# Substitutions in a minibinder against the bleomycin resistance protein

The target was a bacterial bleomycin resistance protein.

Target sequence: MKFNKTIPELPVFNLEQSKQFYLDVLKFKVEYERLEEHFVFLSKDGNQVMLEEIHDSGWNTAELTYPLGRGINLSFEISAIDSFYQEIVSKEVPLFREITISRYEGADGLIVQKEFLIQDPNGYLLRFTD

Starting binder sequence: GKVEFLATASKSELSDKAWLFLSVKKNGATPMTAPLVPSIDDLNNEDIIRALLVQLGVNPDAELEIEPTKSPTGKPAKKVTVDEKDVQ

The two are predicted to dock like this:
């Protein structure tokens, strides 16, 4: 397996709950896990993230309280965004932002991009784009 | 004023449990919590709803007004209303 050059590691309140949300709701898959160390490595469409359950020996720079990830968002490029969005809606997942079509001029002509956003159970803001 | 929360539920595809989503639109954001619960029927469990509201900053002693409603896809849902003074 080839690791991306940047891979976020997200501390989470409950690893089993978060893992189930990413697998069941978001359709990520497990690449690697060390359950005895409360760690899982996930992927979807070439995107990679790590989840680790919050613990006292962790590299926490301050106390972690809901919502996690304040001020950031993680952007995931998805190859079939319309069908993915419809799956998310059909599962009753609250939307931070509904799917939006943006059109803007780039260096090589018109750029058209679809995106929507949700929060995960820890509060991490997830942006999905085509 | 009043603050409205929406509770929705859907079956897990990978287990025999259900996702219970509780969310609110606040200041251009939609904070939410999403535990796995034993079944879709836990949408009717006021103790679970209260525990989730507390996770989202609601006073544990708040008076809850719970009404049936429809989810965005037309499925059974709950609208939960609390006084703004009880929300952080």
């Amino acid at each position: 397996m080839k690791f991306n050059k940047t891979i976020p590691e997200l501390p989470v309140f409950n690893l089993e709950q978060s893992k189930q949300f990413y697998l069941d709701v978001l359709k990520f898959k497990v690449e690697y896990e060390r359950l005895e160390e409360h760690f899982v490595f996930l992927s979807k469409d070439g995107n990679q993230v790590m989840l680790e359950e919050i613990h006292d020996s962790g590299w926490n720079t301050a106390e972690l309280t809901y919502p996690l990830g304040r001020g950031i968002n993680l952007s995931f490029e998805i190859s079939a965004i319309d069908s993915f969005y419809q799956e998310i809606v059909s599962k009753e997942v609250p939307l931070f932002r509904e799917i939006t079509i943006s059109r803007y001029e780039g260096a090589d002509g018109l750029i058209v991009q679809k995106e929507f956003l949700i929060q995960d159970p820890n509060g991490y803001l997830l942006r999905f784009t085509d | 004023g009043k603050v409205e929360f929406l509770a929705t539920a859907s079956k897990s595809e990978l287990s025999d449990k259900a996702w219970l989503f509780l969310s609110v639109k606040k200041n251009g954001a939609t904070p939410m919590t999403a535990p796995l619960v034993p079944s879709i029927d836990d949408l009717n469990n006021e103790d679970i709803i209260r525990a989730l509201l507390v996770q989202l900053g609601v006073n544990p002693d708040a008076e809850l007004e719970i009404e049936p409603t429809k989810s965005p896809t037309g499925k059974p849902a709950k609208k939960v209303t609390v006084d703004e003074k009880d929300v952080q």

All structures and binding effects described here were predicted by computation, not measured.

## Design 1

For glutamate 13 to histidine together with methionine 32 to tyrosine, the predicted binding verdict was unfavorable, and the starting design was kept. His13 retained the backbone hydrogen bond to target Asp24 but lacked the salt bridges that Glu13 had made with target Lys27 and Lys91. Tyr32 reached target Gln119 and Asp120 while giving up the methionine's packing against target Phe21. Either loss could have been responsible.

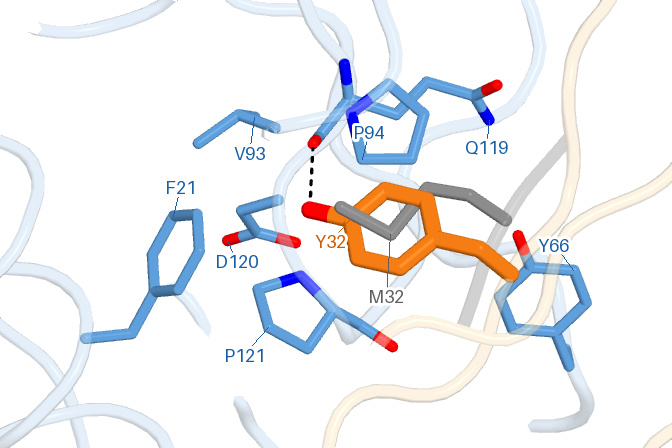
Methionine 32 (gray) to tyrosine (orange), with target residues including Phe21, Tyr66, Pro94, Gln119 and Asp120 in blue. Each close-up shows one of several predicted models, with close polar atoms joined by dashes; a bond that most other predictions lack is treated as absent in the text.

## Design 2

When threonine 8 to lysine and alanine 34 to leucine were modeled together, the complex was destabilized, and neither was kept. Lys8 preserved the hydrogen bond to the backbone of target Glu92 and added a salt bridge to that residue. Leu34, however, lost the alanine's backbone hydrogen bond to target Gln17 and its packing against target Pro121, while binder Leu36 lost contact with target Gln20. The bulkier leucine may have displaced this stretch of strand, although its effect was not isolated.

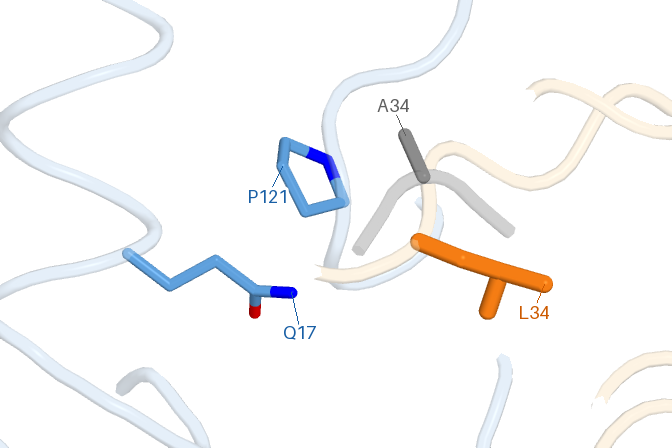
Alanine 34 to leucine, with target Gln17 and Pro121.

## Design 3

With serine 71 changed to leucine, the binder was predicted to bind far worse, and the substitution was discarded. Ser71 had formed a hydrogen bond with target Glu92, which a leucine side chain cannot do. The variant could not be placed reliably on the target, so a need for a small polar group here was only an inference.

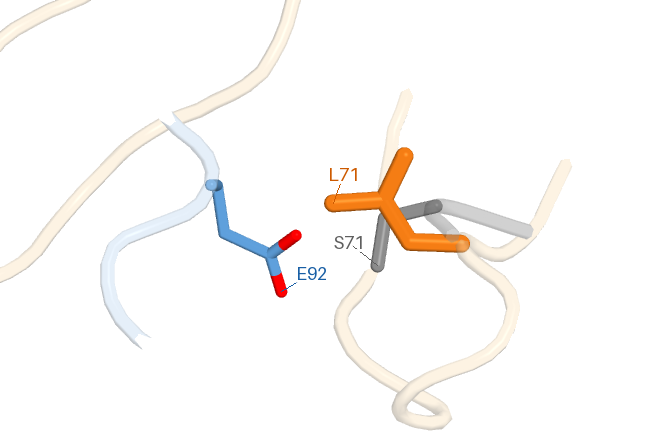
Serine 71 to leucine, overlaid on the earlier design's pose, with target Glu92.

## Design 4

The predicted affinity of the variant combining glutamate 13 to lysine with phenylalanine 21 to glycine came out far behind the best design so far, which was retained. No dependable binding geometry emerged. Lysine put a positive charge where Glu13 had paired with target Lys27 and Lys91, and glycine removed the ring that had rested on target Glu92, Val93 and Pro94. Both were plausible causes and could not be separated.

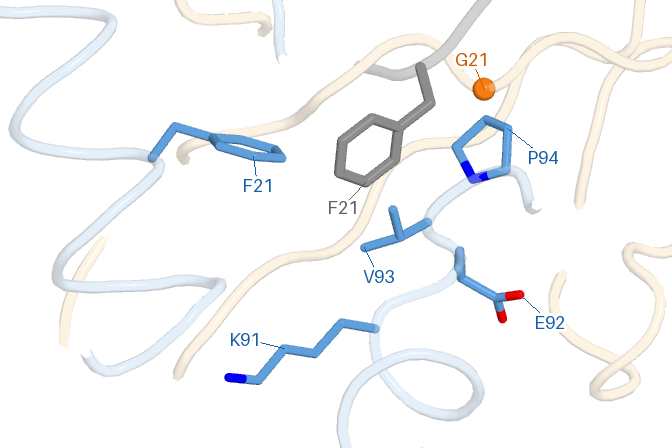
Binder phenylalanine 21 to glycine, overlaid on the earlier design's pose, with target Phe21 and Lys91 through Pro94.

## Design 5

Introduced into the binder, serine 10 to threonine left the computed affinity about the same and was not adopted. Thr10 still lay against target Lys91 but lost the serine's hydrogen bond to that residue's backbone. New hydrogen bonds from binder Lys25 to target Leu95 and from binder Thr30 to target Gln119 may have compensated.

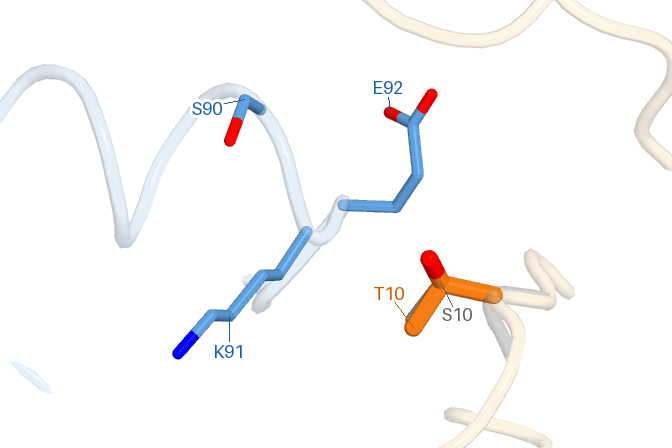
Serine 10 to threonine, with target Ser90, Lys91 and Glu92.

## Design 6

For leucine 14 to lysine, the predicted binding verdict was neutral, and leucine stayed. Lys14 packed against target Leu23 and Asp24 as Leu14 had, and added a backbone hydrogen bond to Asp24. The hydrocarbon portion of lysine could apparently stand in for leucine at this loop position.

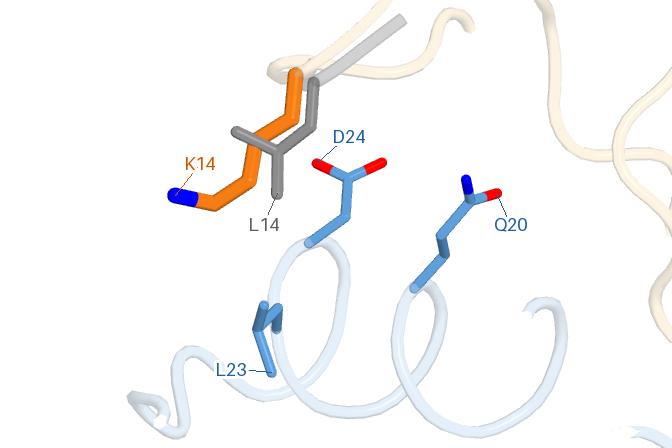
Leucine 14 to lysine, with target Gln20, Leu23 and Asp24.

## Design 7

When leucine 36 to lysine was modeled, the complex was destabilized, and the substitution was dropped. Leu36 had packed against target Gln20, whereas Lys36 only grazed Gln17, Gln20 and Asp24 on the target helix and formed no salt bridge. Binder Ala34 also lost its backbone hydrogen bond to target Gln17. The leucine probably helped seat this strand against the helix.

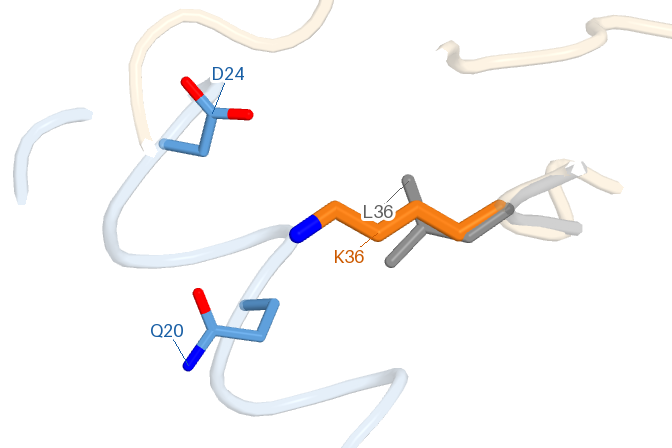
Leucine 36 to lysine, with target Gln20 and Asp24.

## Design 8

With lysine 75 changed to tyrosine, the binder was expected to bind far worse, so lysine was retained. Lys75 had made only marginal contact with target Ser90 and Glu92, and the variant yielded no trustworthy pose. The contacts did not explain so large an effect, though the loss of a positive charge near Glu92 may have contributed.

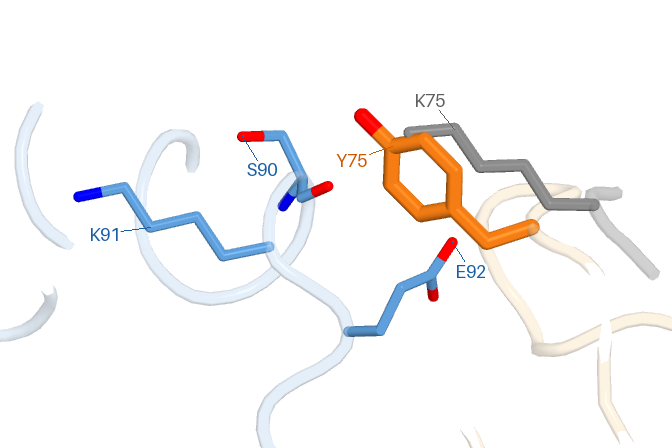
Lysine 75 to tyrosine, overlaid on the earlier design's pose, with target Ser90, Lys91 and Glu92.

## Design 9

The computed affinity of the serine 71 to arginine variant fell far behind the best design so far, and serine was kept. Arg71 replaced the serine's hydrogen bond to target Glu92 with packing and a salt bridge. However, binder Thr8 and Thr73 both lost their hydrogen bonds to that residue, and Thr73 no longer packed against it. Together with the leucine result, this suggested that a large side chain at position 71 disrupted the polar network around Glu92, even when its charge was complementary.

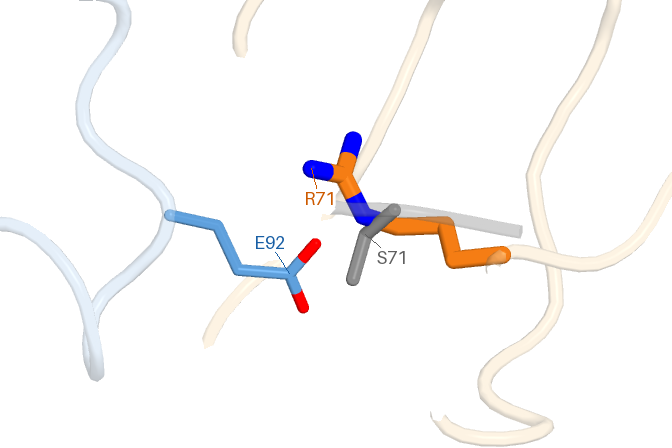
Serine 71 to arginine, with target Glu92.

## Design 10

Introduced into the binder, serine 10 to glutamate severely compromised the predicted affinity and was rejected. Ser10 had packed against target Lys91 and hydrogen-bonded to its backbone; the variant's placement was too uncertain to assign contacts. Because threonine had been tolerated without that hydrogen bond, the likelier causes were the length of glutamate or its negative charge near target Glu92.

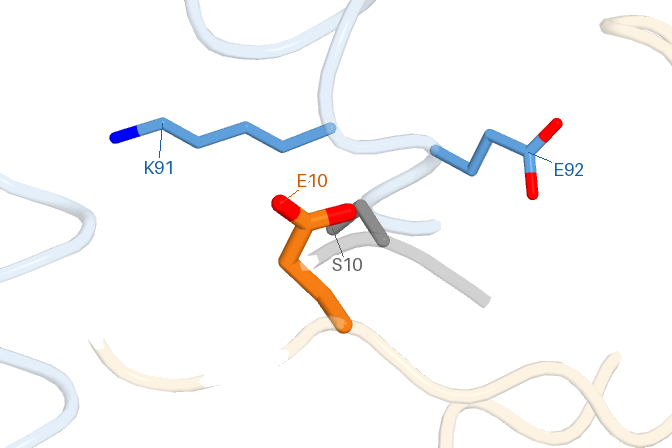
Serine 10 to glutamate, with target Lys91 and Glu92.

## Design 11

For alanine 9 to leucine combined with leucine 14 to isoleucine, the modeled binding verdict was neutral, and neither was carried forward. Position 9 only skimmed target Glu92 with either side chain. Ile14 kept the packing against target Asp24 but not Leu23. Elsewhere, binder Met32, Ala34 and Leu36 lost contacts with target Tyr66, Gln17 and Gln20, respectively. The contacts did not reveal why these losses carried no evident cost.

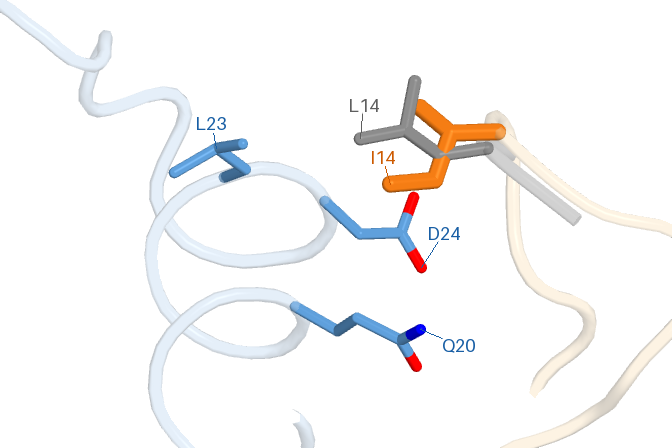
Leucine 14 to isoleucine, with target Gln20, Leu23 and Asp24.

## Design 12

When glutamate 13 to aspartate was modeled, the complex was stabilized, and this variant became the best design so far. Like Glu13, Asp13 formed salt bridges with target Lys27 and Lys91 and a backbone hydrogen bond to target Asp24, whose like charge remained close. Binder Thr30 gained a backbone hydrogen bond to target Gln119. The local contacts did not account for the gain, but a shorter, less flexible acid may have held the same salt bridges at a lower entropic cost.

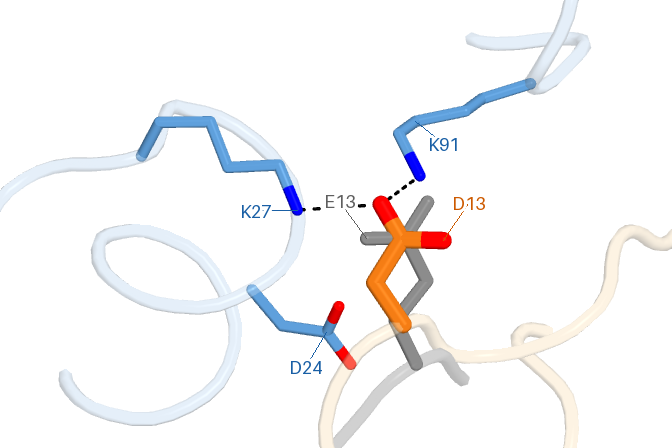
Glutamate 13 to aspartate, with target Asp24, Lys27 and Lys91.

## Design 13

With proline 35 to leucine and proline 72 to alanine added to the Asp13 design, the binder was predicted to bind better, and both were carried forward. Position 35 only brushed target Gln17 before and after, and position 72 went from slight contact with target Glu92 to no persistent contact.

Elsewhere, binder Trp19 gained packing against target Gln17, and binder Ala29 against target Phe96, while Met32 replaced Thr30 as the binder's backbone hydrogen-bond partner for target Gln119. Packing was lost between binder Thr8 and target Glu92 and between Trp19 and target Asp24. Removing one or both prolines may have let the backbone settle differently.

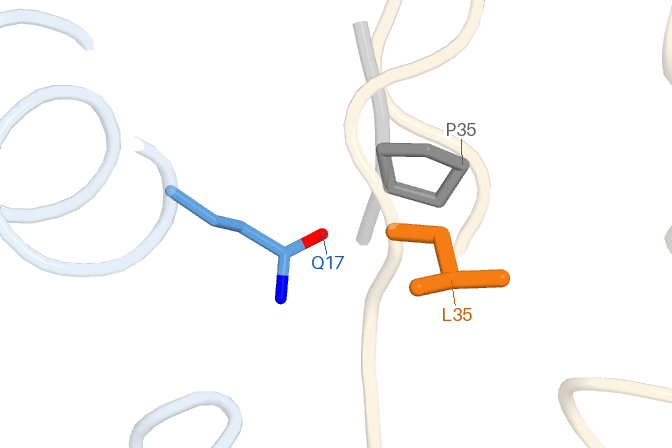
Proline 35 to leucine, with target Gln17.

## Design 14

The predicted affinity of the variant carrying serine 12 to tyrosine and threonine 30 to valine came out far behind the best design so far, and both were discarded. Tyr12 exchanged the serine's hydrogen bond to target Asp24 for packing against target Asp24, Val25 and Lys91. Val30 packed against target Phe96 and formed a backbone hydrogen bond with it, where Thr30 had made little contact. Meanwhile, binder Met32 lost its packing against target Phe21, and binder Thr33 its hydrogen bond to the backbone of target Pro121. The new contacts apparently did not repay these losses, though neither substitution could be blamed alone.

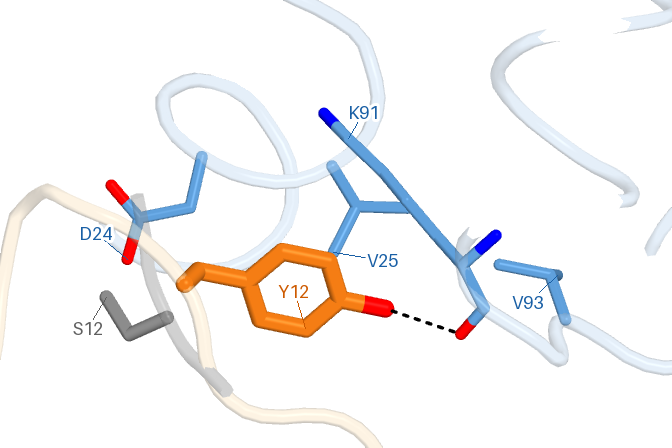
Serine 12 to tyrosine, with target Asp24, Val25, Lys91 and Val93.

## Design 15

Introduced together, tryptophan 19 to serine and serine 23 to glutamine greatly compromised the computed affinity and were not kept. Trp19 had covered Gln17, Gln20, Phe21 and Val25 on the target helix and hydrogen-bonded to target Asp24, whereas Ser19 scarcely reached Asp24. Gln23 lay against target Pro94, as Ser23 had. Among other shifts, binder Met32 lost its contacts with target Gln119. Removal of the indole ring was the likelier cause, but it was not tested alone.

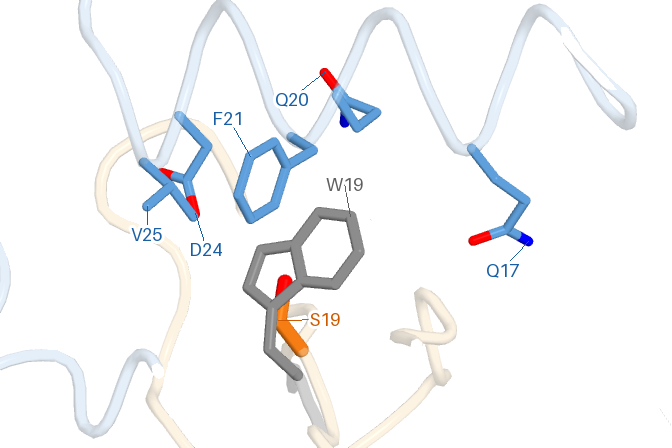
Tryptophan 19 to serine, with target Gln17, Gln20, Phe21, Asp24 and Val25.

## Design 16

For proline 31 to valine, the predicted binding verdict was favorable, and the substitution was kept. Both residues made only glancing contact with target Phe96 and Gln119, so the contacts offered no explanation. Valine suits a β-strand much better than proline does and may have steadied the strand that carries binder Met32.

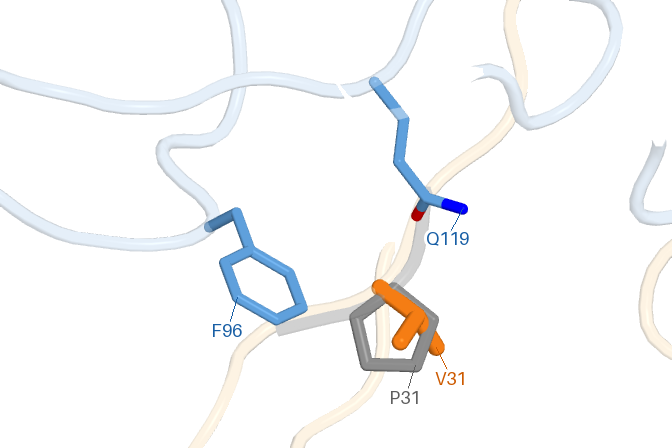
Proline 31 to valine, with target Phe96 and Gln119.

## Final design and preferences of the target

Design 16 was the best overall, with a confidently modeled interface and far better predicted binding than the starting design. It carried glutamate 13 to aspartate, proline 31 to valine, proline 35 to leucine and proline 72 to alanine.

Final binder sequence: GKVEFLATASKSDLSDKAWLFLSVKKNGATVMTALLVPSIDDLNNEDIIRALLVQLGVNPDAELEIEPTKSATGKPAKKVTVDEKDVQ

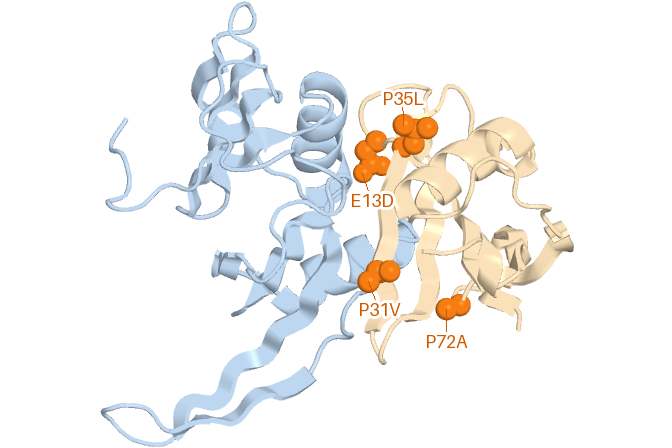
The final complex, with the target in pale blue, the binder in pale orange and the side chains that differ from the start as orange spheres.

The predictions favored keeping large nonpolar side chains in the interface: binder Trp19 on the target helix, binder Phe21 on the target loop from Glu92 to Pro94, binder Met32 against target Phe21 and Pro94, and binder Leu36 against target Gln20. Of these, only Leu36 was tested alone. Binder position 14 was more permissive, accepting lysine or, in a paired substitution, isoleucine.

Among polar contacts, the predictions favored an acid at binder position 13, preferably aspartate, to pair with target Lys27 and Lys91. They also favored small hydroxyl-bearing side chains at binder positions 10 and 71, and possibly 12, along with lysine at 75 and intact hydrogen bonds from binder Thr8 and Thr73 to target Glu92. Replacing prolines at the margins of the interface was favored at position 31 and jointly at 35 and 72, perhaps through the backbone.

The changes to avoid, according to the predictions, were bulky residues at binder position 71, glutamate at 10, lysine at 36, tyrosine at 75 and, on the evidence of paired substitutions, removal of the aromatic rings at 19 and 21. An added salt bridge to target Glu92 was not favored when established contacts were lost alongside it.